Q: A lone histidine marks this site on the chemotaxis protein CheW from Sphingomonadales, a surface made mostly of strands. The binder is a 73-residue minibinder.

Target: MPSLFLIAHIHGCRVAINSDQIESIVHVPDVIPVPHCDPRVAGLFALRSRVLTLIDSQYVVTGERRTLQRGCLAVVVEIAGHYFGLAVDKVEDVVPLSAEKIQQCIQPDSHWQSVVSETVEVGEQLVMILDPAKLVSREQLMAA

Starting binder: SRTRRALRLLRIYLIVLVDEMVDSDDAFEHIDEIIRRMRRVLREMGMDDPAFMERVRRRLREHHRELRRARRQ

Modelled complex:
């Protein structure tokens, strides 16, 4: 039975995110910088009455930090009871994808290896399946 | 439930699309086409809730009109 996936872009590359992991998609209002934090953290932002950690997804997959601006798009996920915003360049589509179209990712670029282990066929292209838990990673971010 | 989460995501995604297409003269024709495609897919997956999807369609039309009025000033 197929599952719904969000197709988004990170650093100009299409990625697929399982809808079961997505809580929301928002335009981030103000981004409050946090100095001296894990380099994956772009800052904090408010959603309703919560303060969420904004993750610089481009940094995670390229190793290059950037300043994310007001209005940037983020996919909100819940990982182990905590909410994070994963910055994306844009959202493209929501598509049904069957498990038989999923395969192990063959030789991703070095930074993508940390967050992608599978690809899925979307039309005639292979699209990387992003694992949000790996983007957020690590006990340090989740314990905060 | 799995169906509720999928329908919620679809609504959120469609709202984001409307925000990005506010200046397009044919934006709502594209939204209607996407909604029809999504309803067909959800029916095949056993997740179809036509009353919910119709409420979403009405909400998107209202949202689109509000955005266009605000942009015209």
């Amino acid at each position: 039975m197929p599952s719904l996936f969000l197709i988004a872009h990170i650093h100009g590359c299409r990625v697929a995110i399982n809808s079961d992991q997505i809580e929301s998609i928002v335009h981030v209002p103000d981004v409050i910088p946090v100095p001296h934090c894990d380099p994956r953290v772009a800052g904090l932002f408010a959603l309703r009455s919560r303060v969420l950690t904004l993750i610089d997804s481009q940094y995670v997959v390229t190793g290059e930090r950037r300043t994310l601006q007001r209005g940037c798009l983020a996919v909100v996920v819940e990982i182990a009871g905590h909410y994070f915003g994963l910055a994306v360049d844009k959202v493209e589509d929501v598509v049904p994808l069957s498990a038989e179209k999923i395969q192990q990712c063959i030789q991703p670029d070095s930074h993508w290896q940390s967050v992608v282990s599978e690809t899925v066929e979307v039309g005639e292209q292979l699209v990387m399946i992003l694992d949000p838990a790996k983007l957020v990673s690590r006990e340090q971010l989740m314990a905060a | 439930s799995r169906t509720r989460r999928a329908l919620r995501l679809l609504r959120i995604y469609l709202i984001v699309l409307v925000d990005e297409m506010v200046d397009s003269d044919d934006a709502f024709e594209h939204i209607d086409e996407i909604i029809r495609r999504m309803r067909r897919v959800l029916r095949e997956m056993g997740m179809d809730d036509p009353a919910f999807m119709e409420r979403v369609r009405r909400r998107l039309r209202e949202h689109h009109r509000e955005l266009r009025r605000a942009r015209r000033q």

How do the two meet?

A: All structures and binding effects described here come from computational prediction, not from laboratory measurement. On the binder's first helix, L9 rests against target S19 and I22, I12 against S24 and I25, and V16 against I25 and V91. Binder Y13 lies along the target strand from V91 to V94. From the second helix, R37 forms a salt bridge with target D93, V41 meets P96, and M45 covers P2, S3, L4 and P96.

Q: What does I12D do in the first helix?

A: The predicted effect is strongly positive, and this variant becomes the incumbent, the design on which further mutations are made. Aspartate keeps the contacts with target S24 and I25 and adds a hydrogen bond to the I25 backbone. A carboxylate can accept a bond from an exposed strand amide, which isoleucine cannot, and that probably explains the gain. Binder R2 also trades its bond to target P2 for a salt bridge with D20.

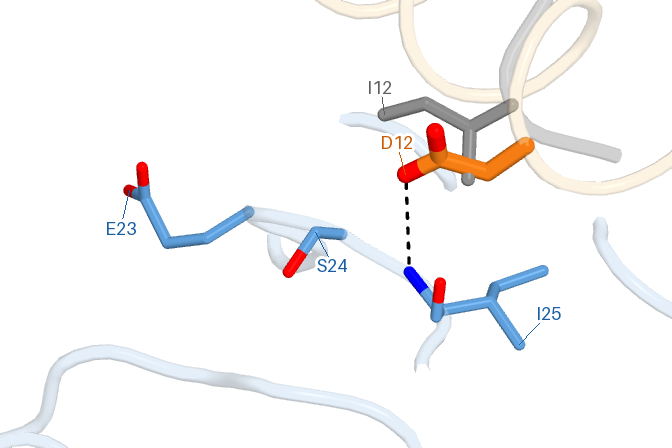
I12D beside target E23, S24 and I25, with the old side chain gray, the new one orange and target residues blue. These views use one predicted model apiece and draw its polar contacts as dashes; a bond that most other predictions lack is treated as absent in the text.

Q: What about L17M, further along that helix?

A: The predicted effect is neutral, so the incumbent stays. Leucine has no steady target contact, and methionine only grazes target V91. A new contact between binder M38 and target V94 brings no evident benefit.

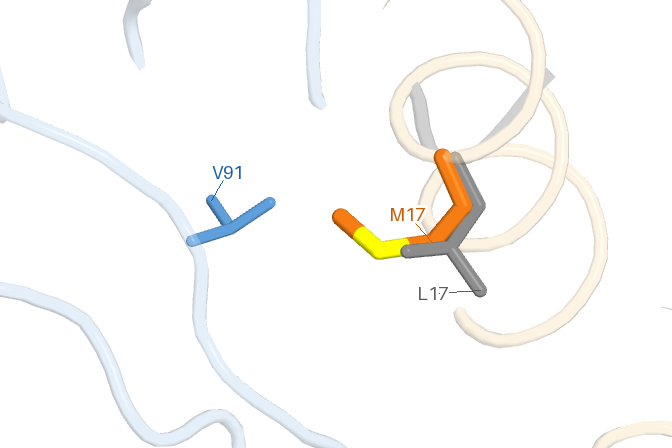
L17M near target V91.

Q: How do R2I and D19H fare together?

A: Predicted binding is about the same, and neither is kept. Binder position 2 loses a hydrogen bond to target S3 and the salt bridge with D20. Position 19 exchanges a hydrogen bond to the site's histidine, H27, for packing against it. These polar contacts appear dispensable.

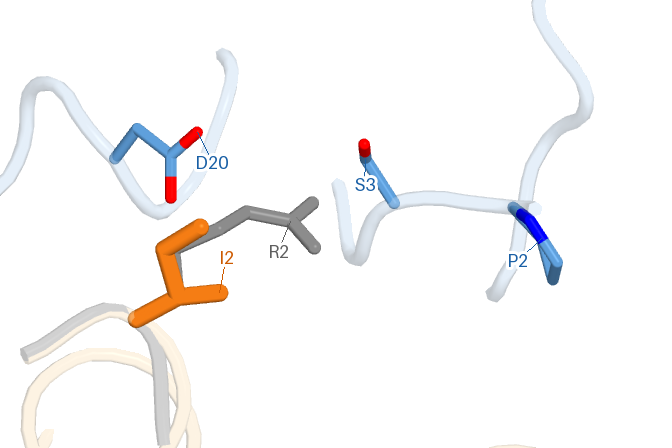
R2I with target P2, S3 and D20.

Q: And I34L, in the second helix?

A: This trial leaves predicted binding essentially unchanged, and the incumbent stands. Neither side chain makes steady contact with the target, although elsewhere binder R2 loses its hydrogen bond to target S3.

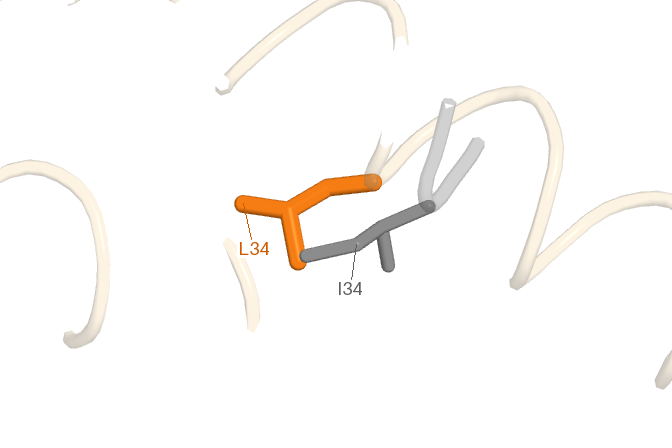
I34L, with no target residue close enough to draw.

Q: What happens with I15F in the first helix?

A: It is predicted to boost binding and joins D12 in the incumbent. The contacts do not explain why. Neither residue steadily touches the target, while binder R8 loses its salt bridge with target E23 and binder L9 its contact with target L6.

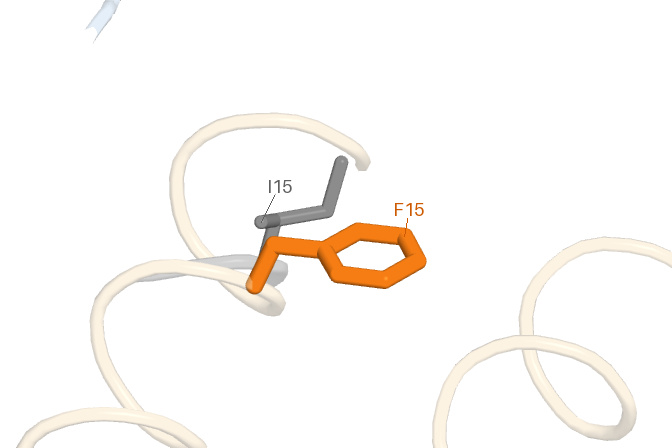
I15F, with no target residue within drawing range.

Q: What does reversing a charge with E33R do?

A: Its predicted effect is negligible, so it is set aside. Neither glutamate nor arginine at this second-helix position engages the target steadily, which may be why the charge matters little.

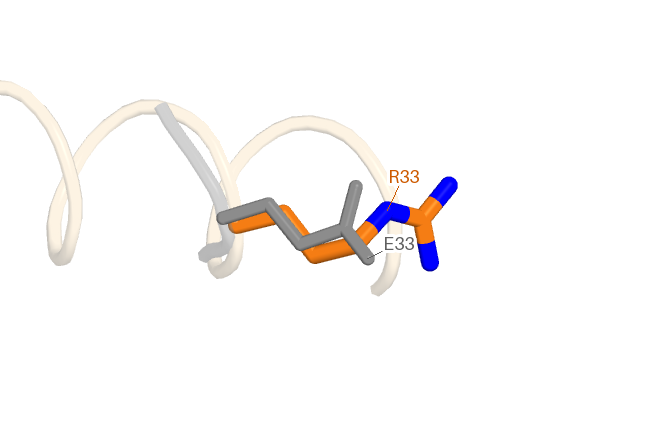
E33R, with no target residue near enough to show.

Q: Suppose D12I is combined with M45F?

A: The pair is predicted to diminish binding sharply and is rejected. Isoleucine still lies against target S24 and I25 but loses the backbone hydrogen bond. Phenylalanine reaches only target L4, where methionine also covers P2 and S3. The binder shifts, and its R2 and R5 lose polar contacts with target D20, I22 and E23. The first trial makes the loss of aspartate a likely cause, but the share due to M45F is unknown.

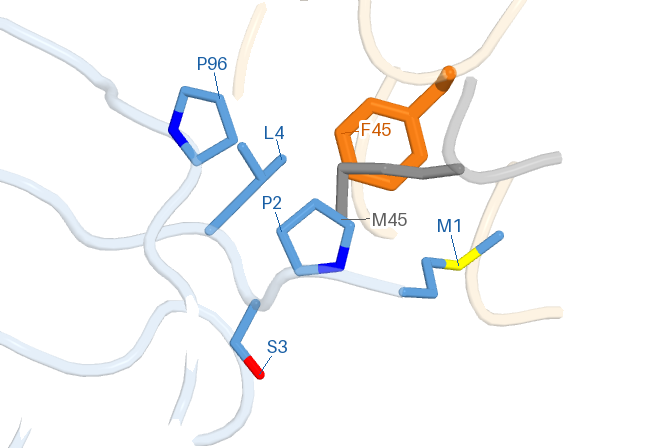
M45F with target M1, P2, S3, L4 and P96.

Q: How about L9W with Y13N?

A: The predicted effect is strongly negative, and both are discarded. In the incumbent, L9 nestles among target S19, I22, I25 and V94, while Y13 spans V91 to V94 and bonds to the E92 backbone. The variant cannot be placed reliably, so its contacts are unknown. Tryptophan may be too bulky and asparagine too small and polar, but this trial cannot separate them.

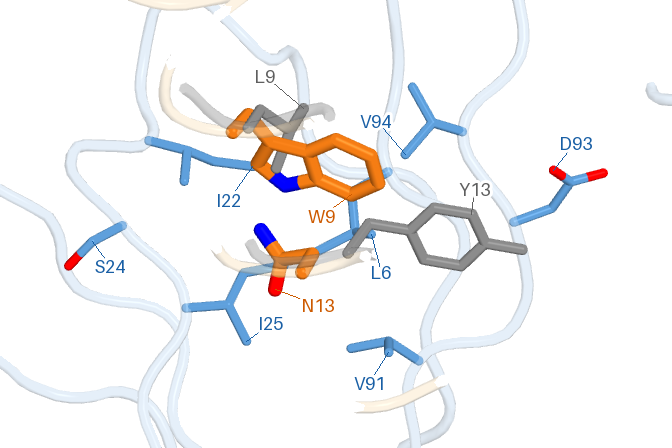
L9W and Y13N laid onto the earlier design's pose, with target L6, I22, S24, I25, V91, D93 and V94.

Q: What comes of R2K?

A: Predicted binding holds level, and arginine stays. Lysine rests against target D20 without forming the salt bridge, another sign that this bridge at the start of the helix contributes little.

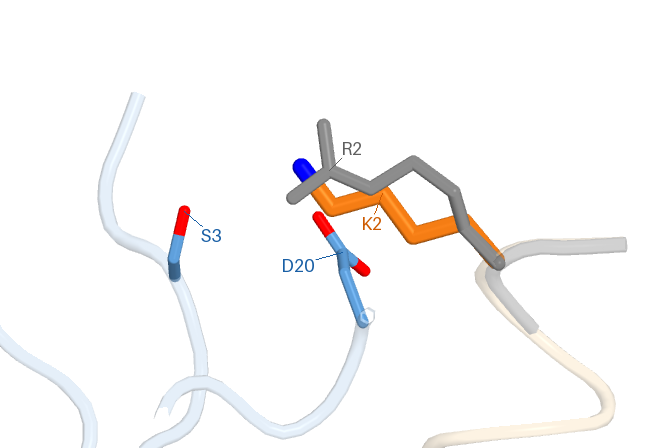
R2K beside target S3 and D20.

Q: And two alanines, R2A and L9A?

A: They are predicted to diminish binding, so the incumbent remains. Binder A2 just brushes target D20, and A9 keeps only faint contact with S19 and I25, giving up I22 and V94. Binder R5 also loses its bond to the target I22 backbone. Since position 2 tolerates other replacements, the missing leucine bulk is the likelier cause, though neither mutation is tested alone.

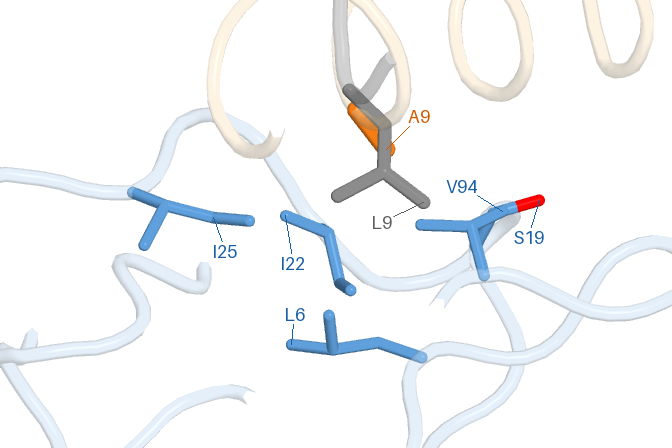
L9A among target L6, S19, I22, I25 and V94.

Q: What does R5L do in the first helix?

A: The predicted effect is neutral, and it is not carried forward. Leucine keeps arginine's contact with target D20 but loses the hydrogen bond to the I22 backbone and the salt bridge with E23. Such polar contacts compete with water, so their net worth may be small.

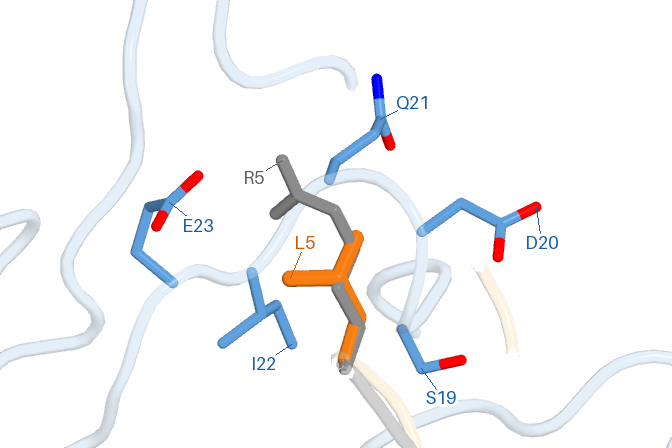
R5L alongside target S19 through E23.

Q: What if R5L comes with L9S?

A: Now the predicted effect is strongly negative, and the pair is dropped. No dependable bound arrangement emerges to compare with the old contacts. Because R5L alone is neutral, the result points to L9S, at least in this pairing. A small polar serine presumably cannot replace leucine against target I22, I25 and V94.

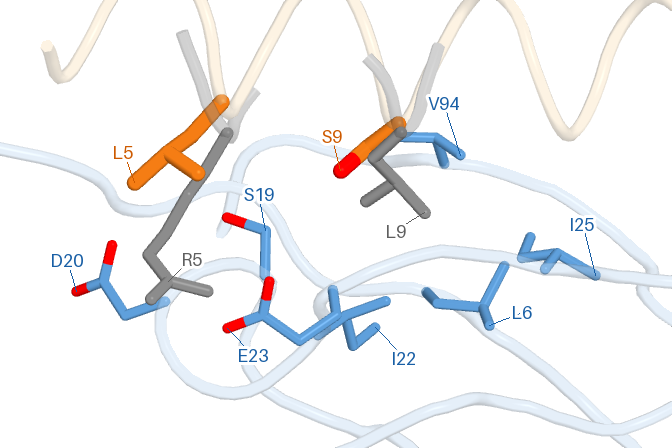
R5L and L9S laid onto the earlier design's pose, with target L6, S19, D20, I22, E23, I25 and V94.

Q: How does A6V with Y13N turn out?

A: It is predicted to diminish binding greatly, and neither mutation is kept. Valine sits more fully against target L4 than alanine does. Asparagine, however, retains only target V94, losing V91, E92, D93 and the backbone hydrogen bond, and binder M45 slips off target P2 and S3. Loss of the ring's broad contact is the plausible cause, although Y13N is not isolated.

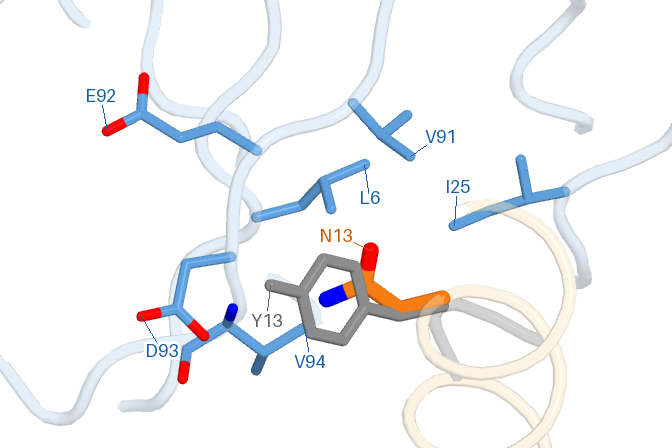
Y13N with target L6, I25 and V91 through V94.

Q: And Y13F?

A: Predicted binding is about unchanged, so tyrosine remains. Phenylalanine covers the same target stretch, V91 to V94, without the hydrogen bond to E92. This suggests that the ring does the work and the hydroxyl is optional.

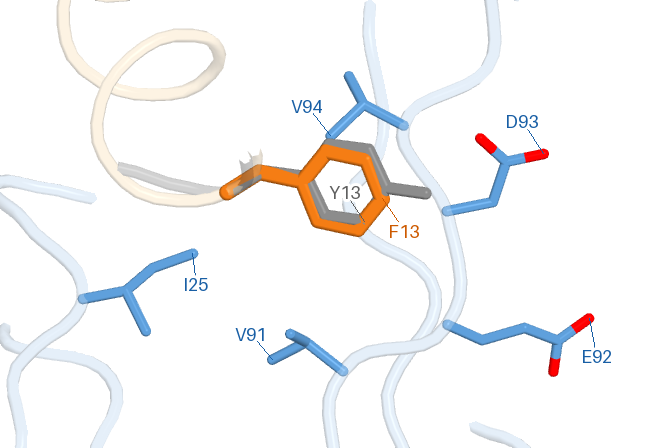
Y13F with target I25 and V91 through V94.

Q: What is the result of R5K?

A: It makes no appreciable difference to predicted binding, and the incumbent holds. Lysine preserves the contact with target D20 and the salt bridge with E23, while its backbone hydrogen bond goes to D20 instead of I22. As with leucine, position 5 looks permissive.

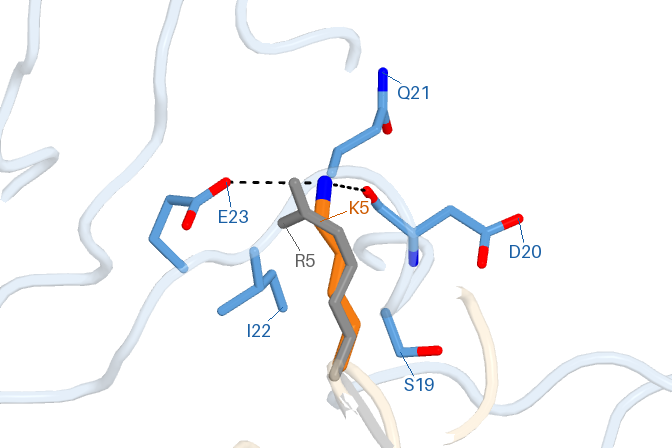
R5K alongside target S19 through E23.

Q: What about L10I together with I34L?

A: The predicted effect is positive, and both enter the incumbent. Binder I10 lightly touches target L4 and V94, where leucine has no steady contact, and position 34 still makes none. Elsewhere, binder R8 regains a backbone hydrogen bond and a salt bridge with target E23, and binder E44 meets target P96. I34L alone is neutral on an earlier incumbent, so the gain may come from L10I or from the combination, perhaps through a subtle repacking of the helices.

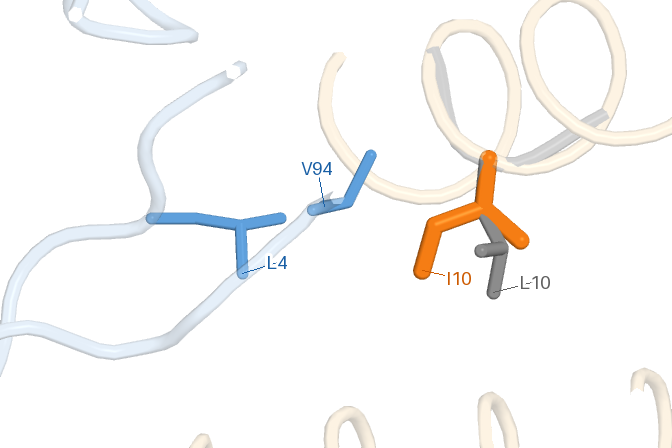
L10I near target L4 and V94.

Q: How does A6N fare?

A: The predicted effect is neutral, so alanine stays. Alanine only skims target L4, whereas asparagine rests against it and hydrogen-bonds to S19. Binder R5 and I10 also settle against target S19 and L4, respectively. Added contacts evidently do not guarantee a better prediction.

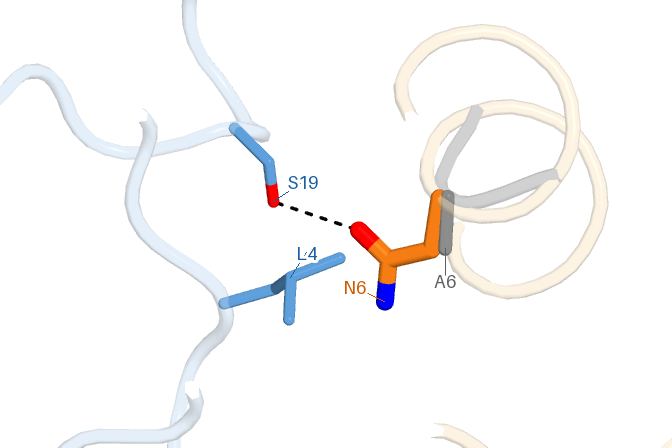
A6N beside target L4 and S19.

Q: And I10Y with V41F?

A: This pair is predicted to diminish binding and is not adopted. Tyrosine turns light contact with target L4 and V94 into fuller packing and bonds to the V94 backbone, while phenylalanine keeps valine's contact with P96. Yet binder R8 loses its bond to the target E23 backbone, E44 leaves P96, and M45 leaves S3. The larger rings may displace their neighbors, but neither can be blamed individually.

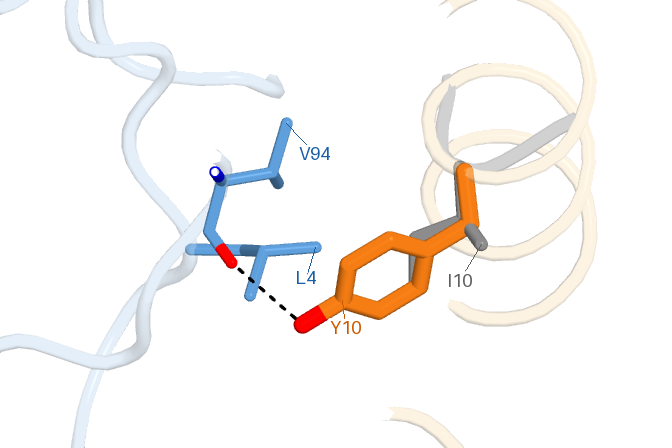
I10Y with target L4 and V94.

Q: Which design is best overall?

A: It is the one carrying L10I, I12D, I15F and I34L, which together are predicted to boost binding greatly over the start, with a confidently modelled interface.

Final binder: SRTRRALRLIRDYLFVLVDEMVDSDDAFEHIDELIRRMRRVLREMGMDDPAFMERVRRRLREHHRELRRARRQ

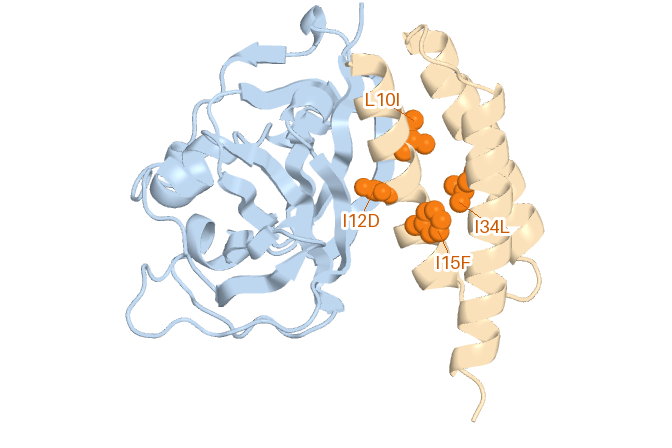
The whole final complex, with the target pale blue, the binder pale orange and the side chains that differ from the start as orange spheres.

Q: What does this target want from a binder?

A: The predictions favor three anchors on the first helix: leucine at 9 against target I22, I25 and V94, aspartate at 12 bonding to the I25 backbone, and an aromatic ring, tyrosine or phenylalanine, at 13 along V91 to V94. They also favor phenylalanine at 15 and the pairing of I10 with L34, for less clear reasons. On the second helix, the best design keeps R37 against target D93 and V41, E44 and M45 around P96, though their separate contributions are untested.

Binder positions 2, 5, 17, 19 and 33 tolerate change, and position 6 accepts asparagine. The predictions argue against a small or polar residue at 9, losing the ring at 13, and returning to isoleucine at 12. Large aromatics at 9, 10, 41 and 45 also call for caution, although each appears only alongside another mutation.